The target is a bacterial protein with a CbiX/SirB N-terminal domain, from a member of the Leptospiraceae. The sequence shown may be just one domain of it.

Target sequence: MRSNRGFILLDHGSRRAEANAVVEAVAGEIQNRRPDLSVAWAHLEICPPDLRSVVANMAEDGKREIIVHPFMLAPGKHAARDIPGLVATLESEYPQISFRVTAPIGAHPDLATIVLDRAKV

Starting antibody Fv: VH: EVQLLESGGGLEQPGGSLRLSCVVSGFTGSFDQMNWVRQAPGKGLEWVAIILRIGGATYHADSVKGRFTISRDDSKNTLFLQMNNLRAEDTAVYYCTTLYWDDDDEMSVFWGQGTLVTVSS VL: DIVMTQSPLSLPVSPGEPASISCRSTQSLLTDGYDLLDWYLQKPGQSPQLLIYLADNRASGVPDRFSGSGSGTYFTLKISRVEAEDFGVYYCVQSLKYPITFGQGTKLEIK

The two are predicted to dock like this:
Amino acid sequence: MRSNRGFILLDHGSRRAEANAVVEAVAGEIQNRRPDLSVAWAHLEICPPDLRSVVANMAEDGKREIIVHPFMLAPGKHAARDIPGLVATLESEYPQISFRVTAPIGAHPDLATIVLDRAKV
Amino acid sequence: EVQLLESGGGLEQPGGSLRLSCVVSGFTGSFDQMNWVRQAPGKGLEWVAIILRIGGATYHADSVKGRFTISRDDSKNTLFLQMNNLRAEDTAVYYCTTLYWDDDDEMSVFWGQGTLVTVSS
Amino acid sequence: DIVMTQSPLSLPVSPGEPASISCRSTQSLLTDGYDLLDWYLQKPGQSPQLLIYLADNRASGVPDRFSGSGSGTYFTLKISRVEAEDFGVYYCVQSLKYPITFGQGTKLEIK
């Protein structure tokens, strides 16, 4: 009937604009492929937009479900604690929204295809 | 060396207020999490409140929500707990505790010595 | 709320003997390959001190006789050879969901 699902790519954030543009470009590609989702990106720290601000915008748009994807190859121990902690505070602030944190990109099998394509071998 | 020193505990009547402080010394970085944890006499540990470095988000246990407020002053490296509308069941030793991730993705946790809060008629 | 249940609640042991303490959660604590479960020791008259974080990582300065294991909903802290300074109350704590919740504690005491 109507899209009530937000989808957020979440990276660490960087002082380098080129690094931040990667997650933005991927979010745009996902949005093009899935017009039924509301796709955005956010940074844990360093630069806007942060996760809280993106969630606030989605809440104003009436989203009832938000999926958070850690856009990271190998998140470390502190990201494993930080992301659930941050989401838990948002769950408390927005009890009307269901949050789900997915697995990160990690060593997904399709990455080998991407690497070989970039290497033109 | 990192040291945490709580103050502001004491004897108070039900319905009264106290403000706890936790001054941090020997640390120049930013803690990832700062908490208040309490322990009633002869009982176990109970988490009270948390403030996160990322986003400055806070969360309070249901037993204190609306009565207690965690906050911090980064310029003075101090954590606070404002305690209003005190009840007998708030009687406990209150610990401040902080969590830090170093550059090697190792977690350190620091605890103060605690400050006793007694609420009785 | 995630309920943390420790067993046993009291564990008498002689110095030099091994000790094992278990902790169960009502929900899996596993997220992204890490279990958000920590172990603390509170010695008599002292503040708690971190022993193990993320189920099996020994905190800095903690002797290697302490080890953590387990995943999901069941976790174990082991002391290979109890020393005099190891007596006190041991707590597990989860930080996956708020409120953060502690187990009820296990008192390790001289047999």
């Amino acid at each position: 009937m109507r899209s009530n699902r937000g989808f957020i790519l979440l990276d660490h954030g960087s002082r380098r604009a080129e690094a931040n543009a990667v997650v933005e470009a991927v979010a745009g590609e996902i949005q093009n492929r899935r017009p039924d989702l509301s796709v955005a990106w956010a940074h844990l720290e360093i630069c806007p937009p942060d996760l809280r601000s993106v969630v606030a915008n989605m809440a104003e748009d009436g989203k009832r479900e938000i999926i958070v994807h850690p856009f990271m190859l190998a998140p470390g121990k502190h990201a494993a604690r930080d992301i659930p902690g941050l989401v838990a505070t948002l769950e408390s602030e927005y009890p009307q929204i269901s949050f789900r944190v997915t697995a990160p990109i990690g060593a997904h099998p399709d990455l080998a295809t991407i690497v070989l394509d970039r290497a033109k071998v | 060396e990192v040291q945490l020193l709580e103050s502001g505990g004491g004897l108070e009547q039900p319905g009264g207020s106290l403000r706890l402080s936790c001054v941090v010394s020997g640390f120049t970085g930013s803690f990832d999490q700062m908490n208040w944890v309490r322990q009633a006499p002869g009982k176990g540990l109970e988490w009270v409140a948390i403030i996160l470095r990322i986003g400055g988000a806070t969360y309070h246990a249901d037993s204190v929500k609306g009565r207690f407020t965690i906050s911090r002053d980064d310029s003075k490296n101090t954590l606070f707990l404002q305690m209003n509308n005190l009840r007998a069941e708030d009687t406990a030793v209150y610990y401040c505790t902080t969590l830090y991730w170093d550059d090697d993705d190792e977690m350190s946790v620091f605890w103060g010595q605690g400050t006793l809060v007694t609420v009785s008629s | 709320d995630i309920v943390m249940t420790q067993s046993p609640l009291s564990l008498p042991v002689s110095p030099g003997e091994p000790a094992s303490i278990s902790c169960r959660s009502t929900q899996s604590l596993l997220t992204d390959g890490y279990d958000l479960l920590d172990w603390y020791l509170q010695k008599p008259g002292q503040s708690p001190q971190l022993l193990i974080y993320l189920a099996d990582n020994r905190a800095s300065g903690v002797p290697d006789r302490f080890s953590g294991s387990g995943s999901g909903t069941y976790f174990t802290l082991k002391i290979s050879r109890v020393e005099a300074e190891d007596f006190g109350v041991y707590y597990c704590v989860q930080s996956l969901k708020y409120p953060i919740t502690f187990g009820q504690g296990t008192k390790l005491e001289i047999k």

The site centres on the largely helical stretch from Lys77 to Ser92, flanked by loop residues such as Leu44, Glu45, Gly76 and Pro104. Binder residues carry H: for the heavy chain or L: for the light, and target residues have no prefix. Numbering is sequential along each chain. Every structure here is a computed model, and every outcome a prediction rather than a measurement. Each mutant is built on and compared with the incumbent, the best design so far.

## Mutant 1: H:Y59H

With the starting design as the baseline, H:Y59H sharply lowers predicted affinity. H:Tyr59, in CDR-H2, rests against Ser92 at the end of the helical stretch. The smaller, more polar histidine may cover that surface poorly, but the mutant yields no reliable pose to check this against.

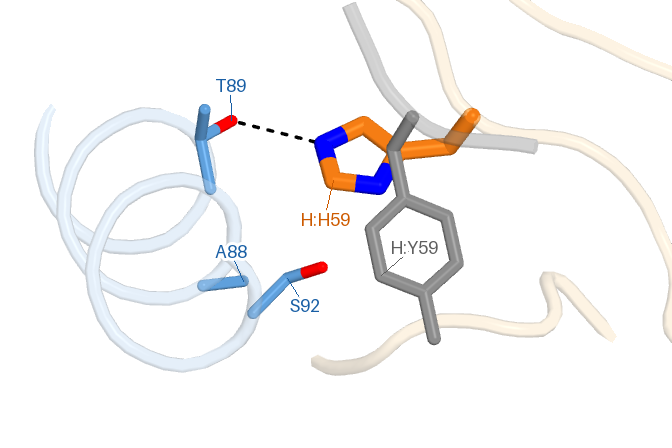
H:Y59H beside Ala88, Thr89 and Ser92, with the old side chain gray, the new one orange and target residues blue. In every panel, a dashed line is a polar contact in that particular model; some don't hold up in repeat predictions, and the text doesn't count them.

## Mutant 2: H:Y59R and L:L54E

In this variant, predicted recognition of the target is much poorer than in the incumbent. Before mutation, H:Tyr59 touches Ser92, and L:Leu54 in CDR-L2 lies against Lys77. Glutamate might seem a natural partner for lysine, but the complex cannot be modelled with confidence, and the two mutations' effects cannot be separated.

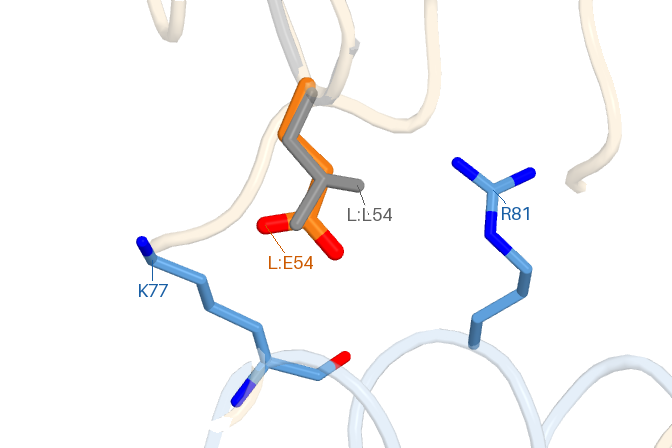
L:L54E near Lys77 and Arg81, with the variant laid onto the earlier design's pose.

## Mutant 3: H:Q33E and H:G55Q

Scored against the incumbent, this variant is predicted to bind better. H:Gln33 in CDR-H1 only grazes Arg81, whereas glutamate lies against it and forms a salt bridge, despite the like charge of nearby Asp82. H:Gly55 hardly reaches Arg52, while glutamine contacts Asp50 and hydrogen-bonds to the Arg52 backbone. Either change could explain the gain, and both are carried forward.

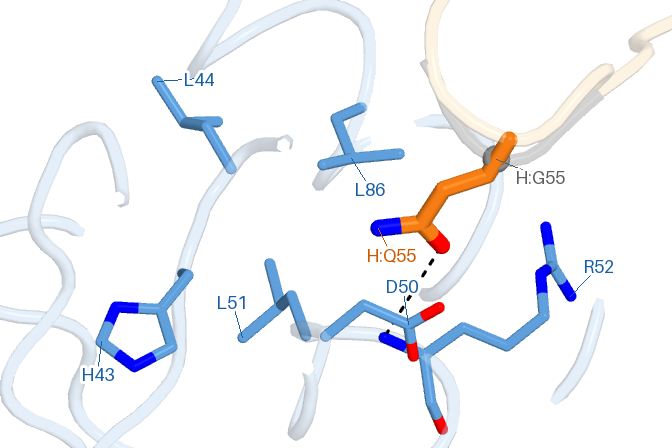
H:G55Q among Leu44, Asp50, Leu51, Arg52 and Leu86.

## Mutant 4: H:M107Y and L:Y98L

Against the target, this pair makes for a far worse binder in the model. H:Met107 in CDR-H3 lies against Arg81, which tyrosine scarcely touches. L:Tyr98 in CDR-L3 spreads across Gly85, Ala88 and Thr89, but leucine keeps only Ala88. A flat ring plausibly suits this patch of small residues, though neither mutation is tested alone.

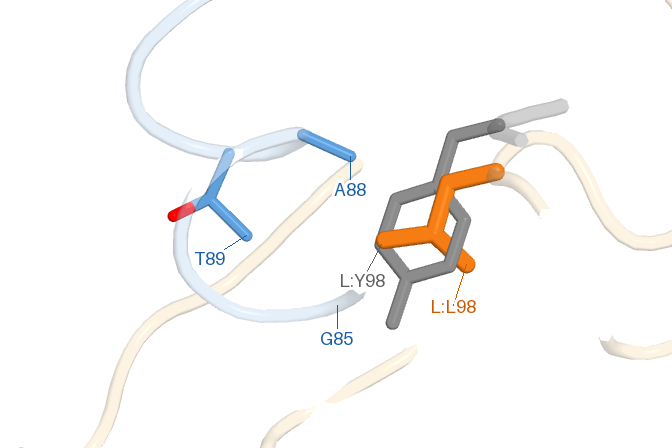
L:Y98L facing Gly85, Ala88 and Thr89.

## Mutant 5: H:Q55R and H:Y59F

Adding these mutations should make binding much weaker. H:Arg55 gives up glutamine's Asp50 contact and backbone hydrogen bond, and puts a positive charge against the target's Arg52. H:Phe59, lacking the hydroxyl, touches Ala88 and Thr89 rather than Thr89 and Ser92. Charge repulsion, the missing hydroxyl or both could be responsible.

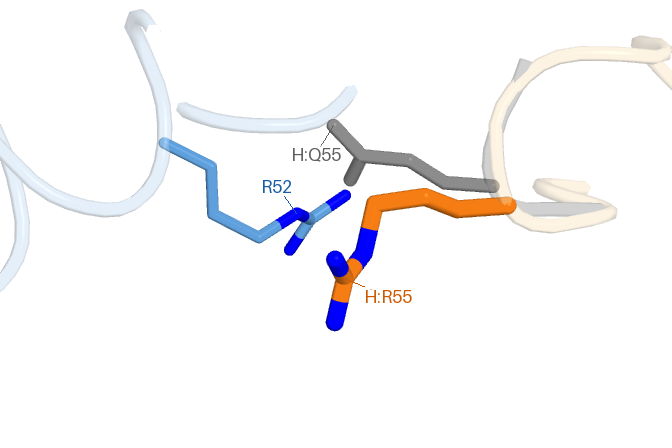
H:Q55R beside the target's Arg52, with the old binder laid onto the new pose.

## Mutant 6: H:I54L and H:W101F

Relative to the incumbent, this pair raises predicted affinity. H:Ile54 in CDR-H2 touches Asp82 and Leu86. Leucine, branching further from the backbone, keeps Asp82 and trades Leu86 for Leu44 and Glu45. In CDR-H3, H:Phe101 retains tryptophan's contacts with Lys77, His78 and Arg81, and H:Asp32 settles against His78. A better fit of shape is a reasonable inference, though the credit cannot be divided. Both mutations join the incumbent.

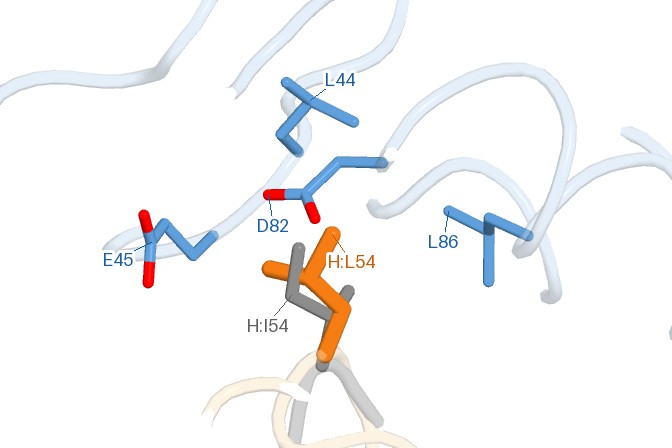
H:I54L among Leu44, Glu45, Asp82 and Leu86.

## Mutant 7: L:S95Y

In the L:S95Y variant, modelled recognition is poorer than in the incumbent. L:Ser95 in CDR-L3 hydrogen-bonds to Arg81, while tyrosine merely leans on it. L:Leu36 also loses touch with Arg81, and L:Leu96 with Pro84, suggesting that the large ring crowds its neighbours.

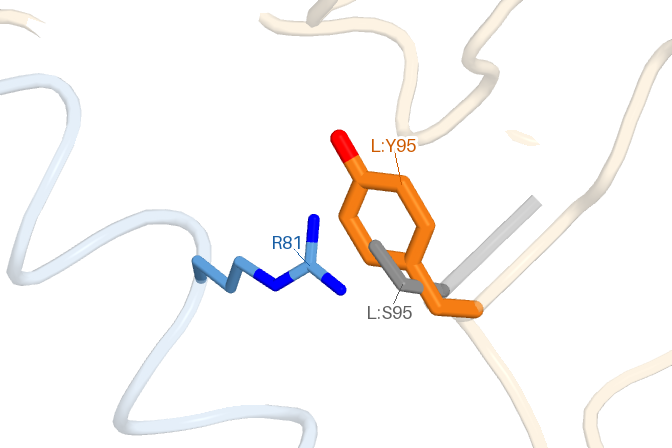
L:S95Y next to Arg81.

## Mutant 8: L:D32I

Compared with the incumbent, the L:D32I variant has its predicted binding judged better. L:Asp32 in CDR-L1 touches only Pro104. Isoleucine keeps that contact and extends into a nonpolar pocket lined by Pro70, Pro75, Ala80, Ile83, Pro84 and Val101. Burying a carboxylate there would be costly, whereas burying hydrocarbon is favourable, which probably explains the gain. Elsewhere, H:Arg53 gains a salt bridge to Asp82, while H:Leu99 and H:Met107 ease away from Arg81. The mutation is kept.

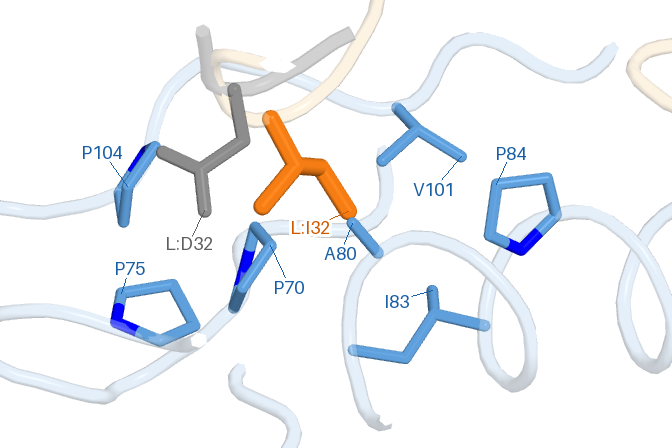
L:D32I with Pro70, Pro75, Ala80, Ile83, Pro84, Val101 and Pro104.

## Mutant 9: H:Y59H and H:M107W

Together these make for a much worse predicted binder. H:His59 swaps tyrosine's Ser92 contact for a hydrogen bond to Thr89. H:Trp107 lies against Arg81, which methionine now only brushes, and hydrogen-bonds to the Lys77 backbone. Meanwhile H:Asp32 loses its hold on His78. The new contacts do not explain the drop, but H:Y59H alone fares badly in mutant 1, making it a suspect here.

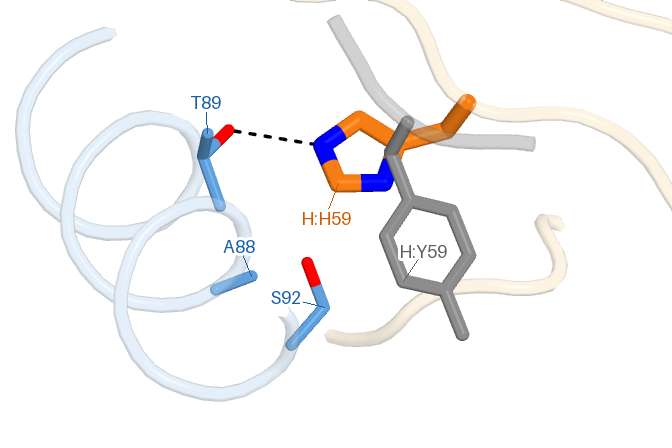
H:Y59H near Ala88, Thr89 and Ser92.

## Mutant 10: H:F101T and L:S95D

Introducing this pair should weaken binding greatly. Threonine keeps His78, hydrogen-bonding to it through the backbone, but abandons the ring's contacts with Lys77 and Arg81. L:Asp95 turns serine's hydrogen bond with Arg81 into a salt bridge, yet H:Glu33 loses its own bridge to that residue. The arginine seems to exchange partners rather than gain one, while the aromatic cover disappears. Either mutation may contribute.

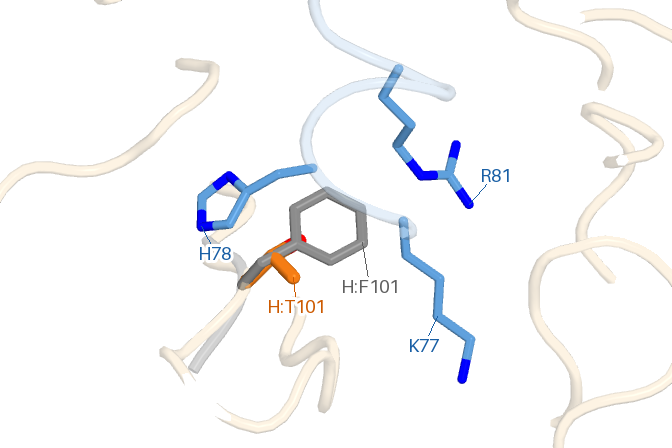
H:F101T beside Lys77, His78 and Arg81.

## Mutant 11: H:E33D and L:Y34W

With the incumbent as the baseline, these mutations steeply lower computed affinity. Aspartate, one methylene shorter than glutamate, loses the Arg81 salt bridge yet stays near the negative Asp82. L:Trp34 in CDR-L1 retains tyrosine's contacts with Gly76, Lys77 and Ala80 and adds a hydrogen bond to the Pro75 backbone, though H:Asp105 slips off Gly76. The shortened acid is the likelier cause, but it is not isolated.

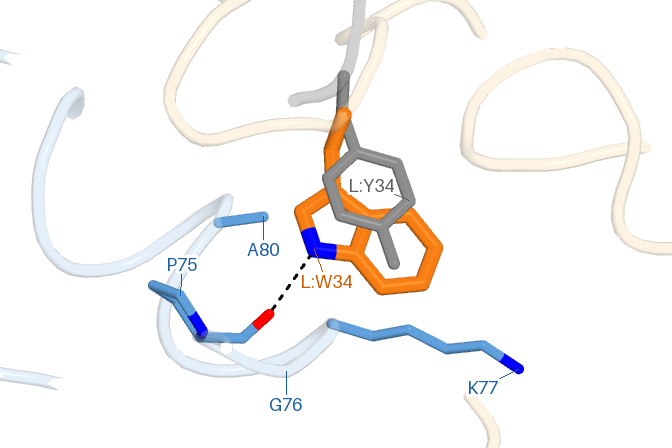
L:Y34W against Pro75, Gly76, Lys77 and Ala80.

## Mutant 12: L:I32P

In the L:I32P variant, recognition is expected to be poorer than in the incumbent. Proline touches only Ala103 and Pro104, vacating the pocket that isoleucine fills, and H:Arg53 loses its bridge to Asp82. Being nonpolar is apparently not enough here, since the side chain must also reach inward.

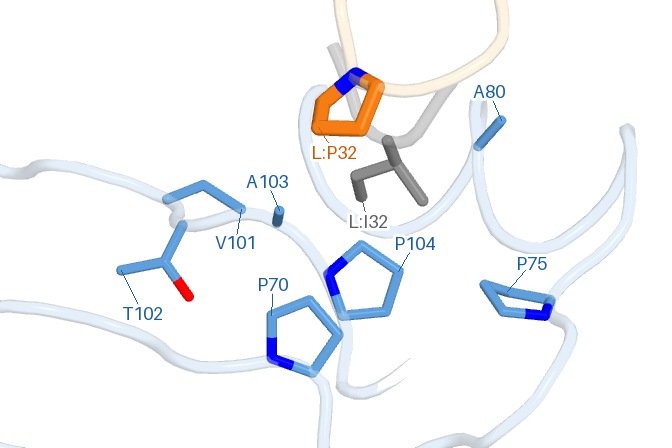
L:I32P near Pro70, Pro75, Ala80, Val101, Ala103 and Pro104.

## Mutant 13: H:L99V and L:I32P

Scored against the incumbent, this variant is predicted to bind worse. At position 99 in CDR-H3, leucine and valine alike only skim Arg81. L:Pro32 again withdraws from the pocket to Ala103 and Pro104. The result resembles that of L:I32P alone, so valine seems to change little.

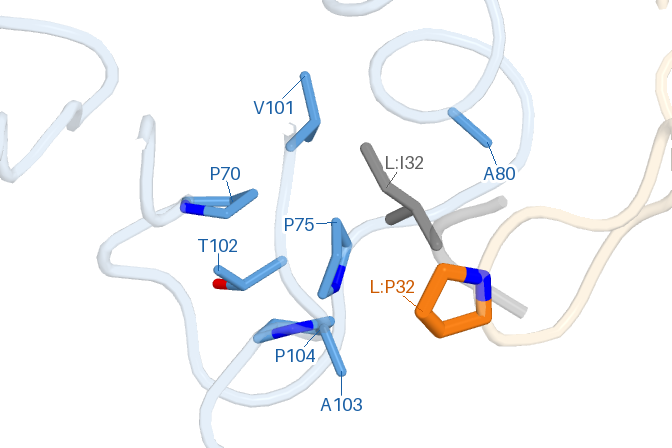
L:I32P, from the double mutant, near Pro70, Pro75, Val101, Ala103 and Pro104.

## Mutant 14: H:L52R

Against the target, H:L52R makes for an essentially unchanged binder in the model. Leucine and arginine at this CDR-H2 position both touch Gly85. H:Gln55 gains a hydrogen bond to the target's Arg52, and L:Tyr98 one to Thr89, while the H:Arg53 bridge to Asp82 and the L:Ser95 bond to Arg81 disappear. These changes may cancel out, and the incumbent stays.

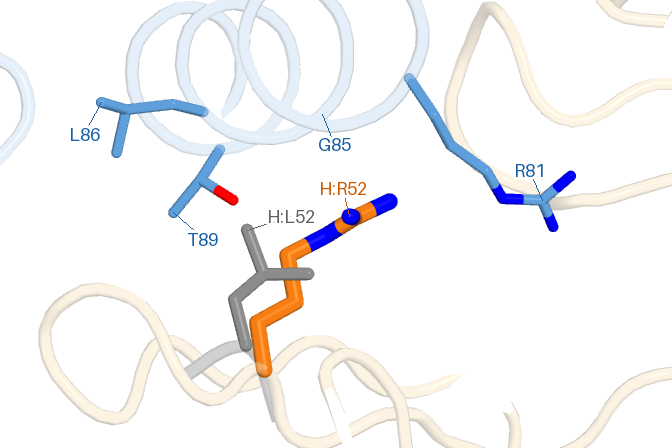
H:L52R near Arg81, Gly85, Leu86 and Thr89.

## The best design

The best design is mutant 8, carrying H:Q33E, H:I54L, H:G55Q, H:W101F and L:D32I. It is predicted to bind far better than the starting antibody, with a confidently modelled interface.

Final sequence: VH: EVQLLESGGGLEQPGGSLRLSCVVSGFTGSFDEMNWVRQAPGKGLEWVAIILRLQGATYHADSVKGRFTISRDDSKNTLFLQMNNLRAEDTAVYYCTTLYFDDDDEMSVFWGQGTLVTVSS VL: DIVMTQSPLSLPVSPGEPASISCRSTQSLLTIGYDLLDWYLQKPGQSPQLLIYLADNRASGVPDRFSGSGSGTYFTLKISRVEAEDFGVYYCVQSLKYPITFGQGTKLEIK

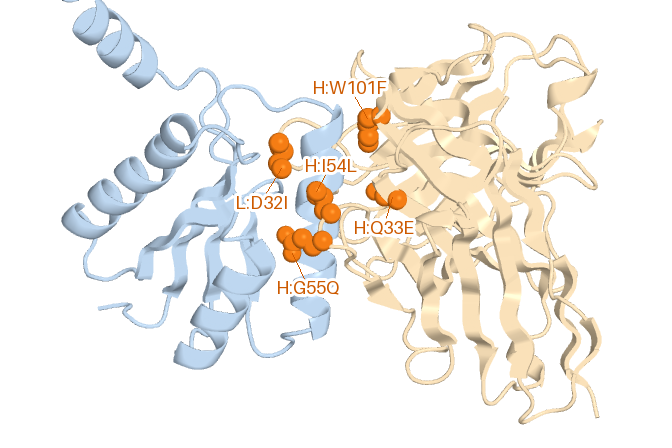
The whole final complex, with the target pale blue, the binder pale orange and side chains that differ from the start as orange spheres.

## What this target wants

The predictions favour a branched hydrophobic side chain at L:32, long enough to enter the pocket around Pro75, Ile83 and Val101. Isoleucine does better there than aspartate or proline, and these comparisons come from single mutations.

Arg81 is the polar hub, held by H:Glu33, L:Asp38 and L:Ser95. The models favour glutamate's reach at H:33 and an aromatic ring at H:101 covering Lys77, His78 and Arg81. They also favour leucine at H:54, neutral glutamine at H:55, and tyrosines at L:98 and H:59 along the helix from Gly85 to Ser92. Apart from H:59, these preferences rest on paired mutations and are less certain. H:Asp105, which hydrogen-bonds to the backbone of Lys77 and His78, is never varied.

The predictions argue against histidine at H:59 and bulk at L:95, and more tentatively against other replacements for H:Tyr59, a positive charge at H:55, a shorter acid at H:33 or loss of the ring at H:101. A new hydrogen bond or salt bridge does not ensure a predicted gain, particularly when existing contacts are lost along the way.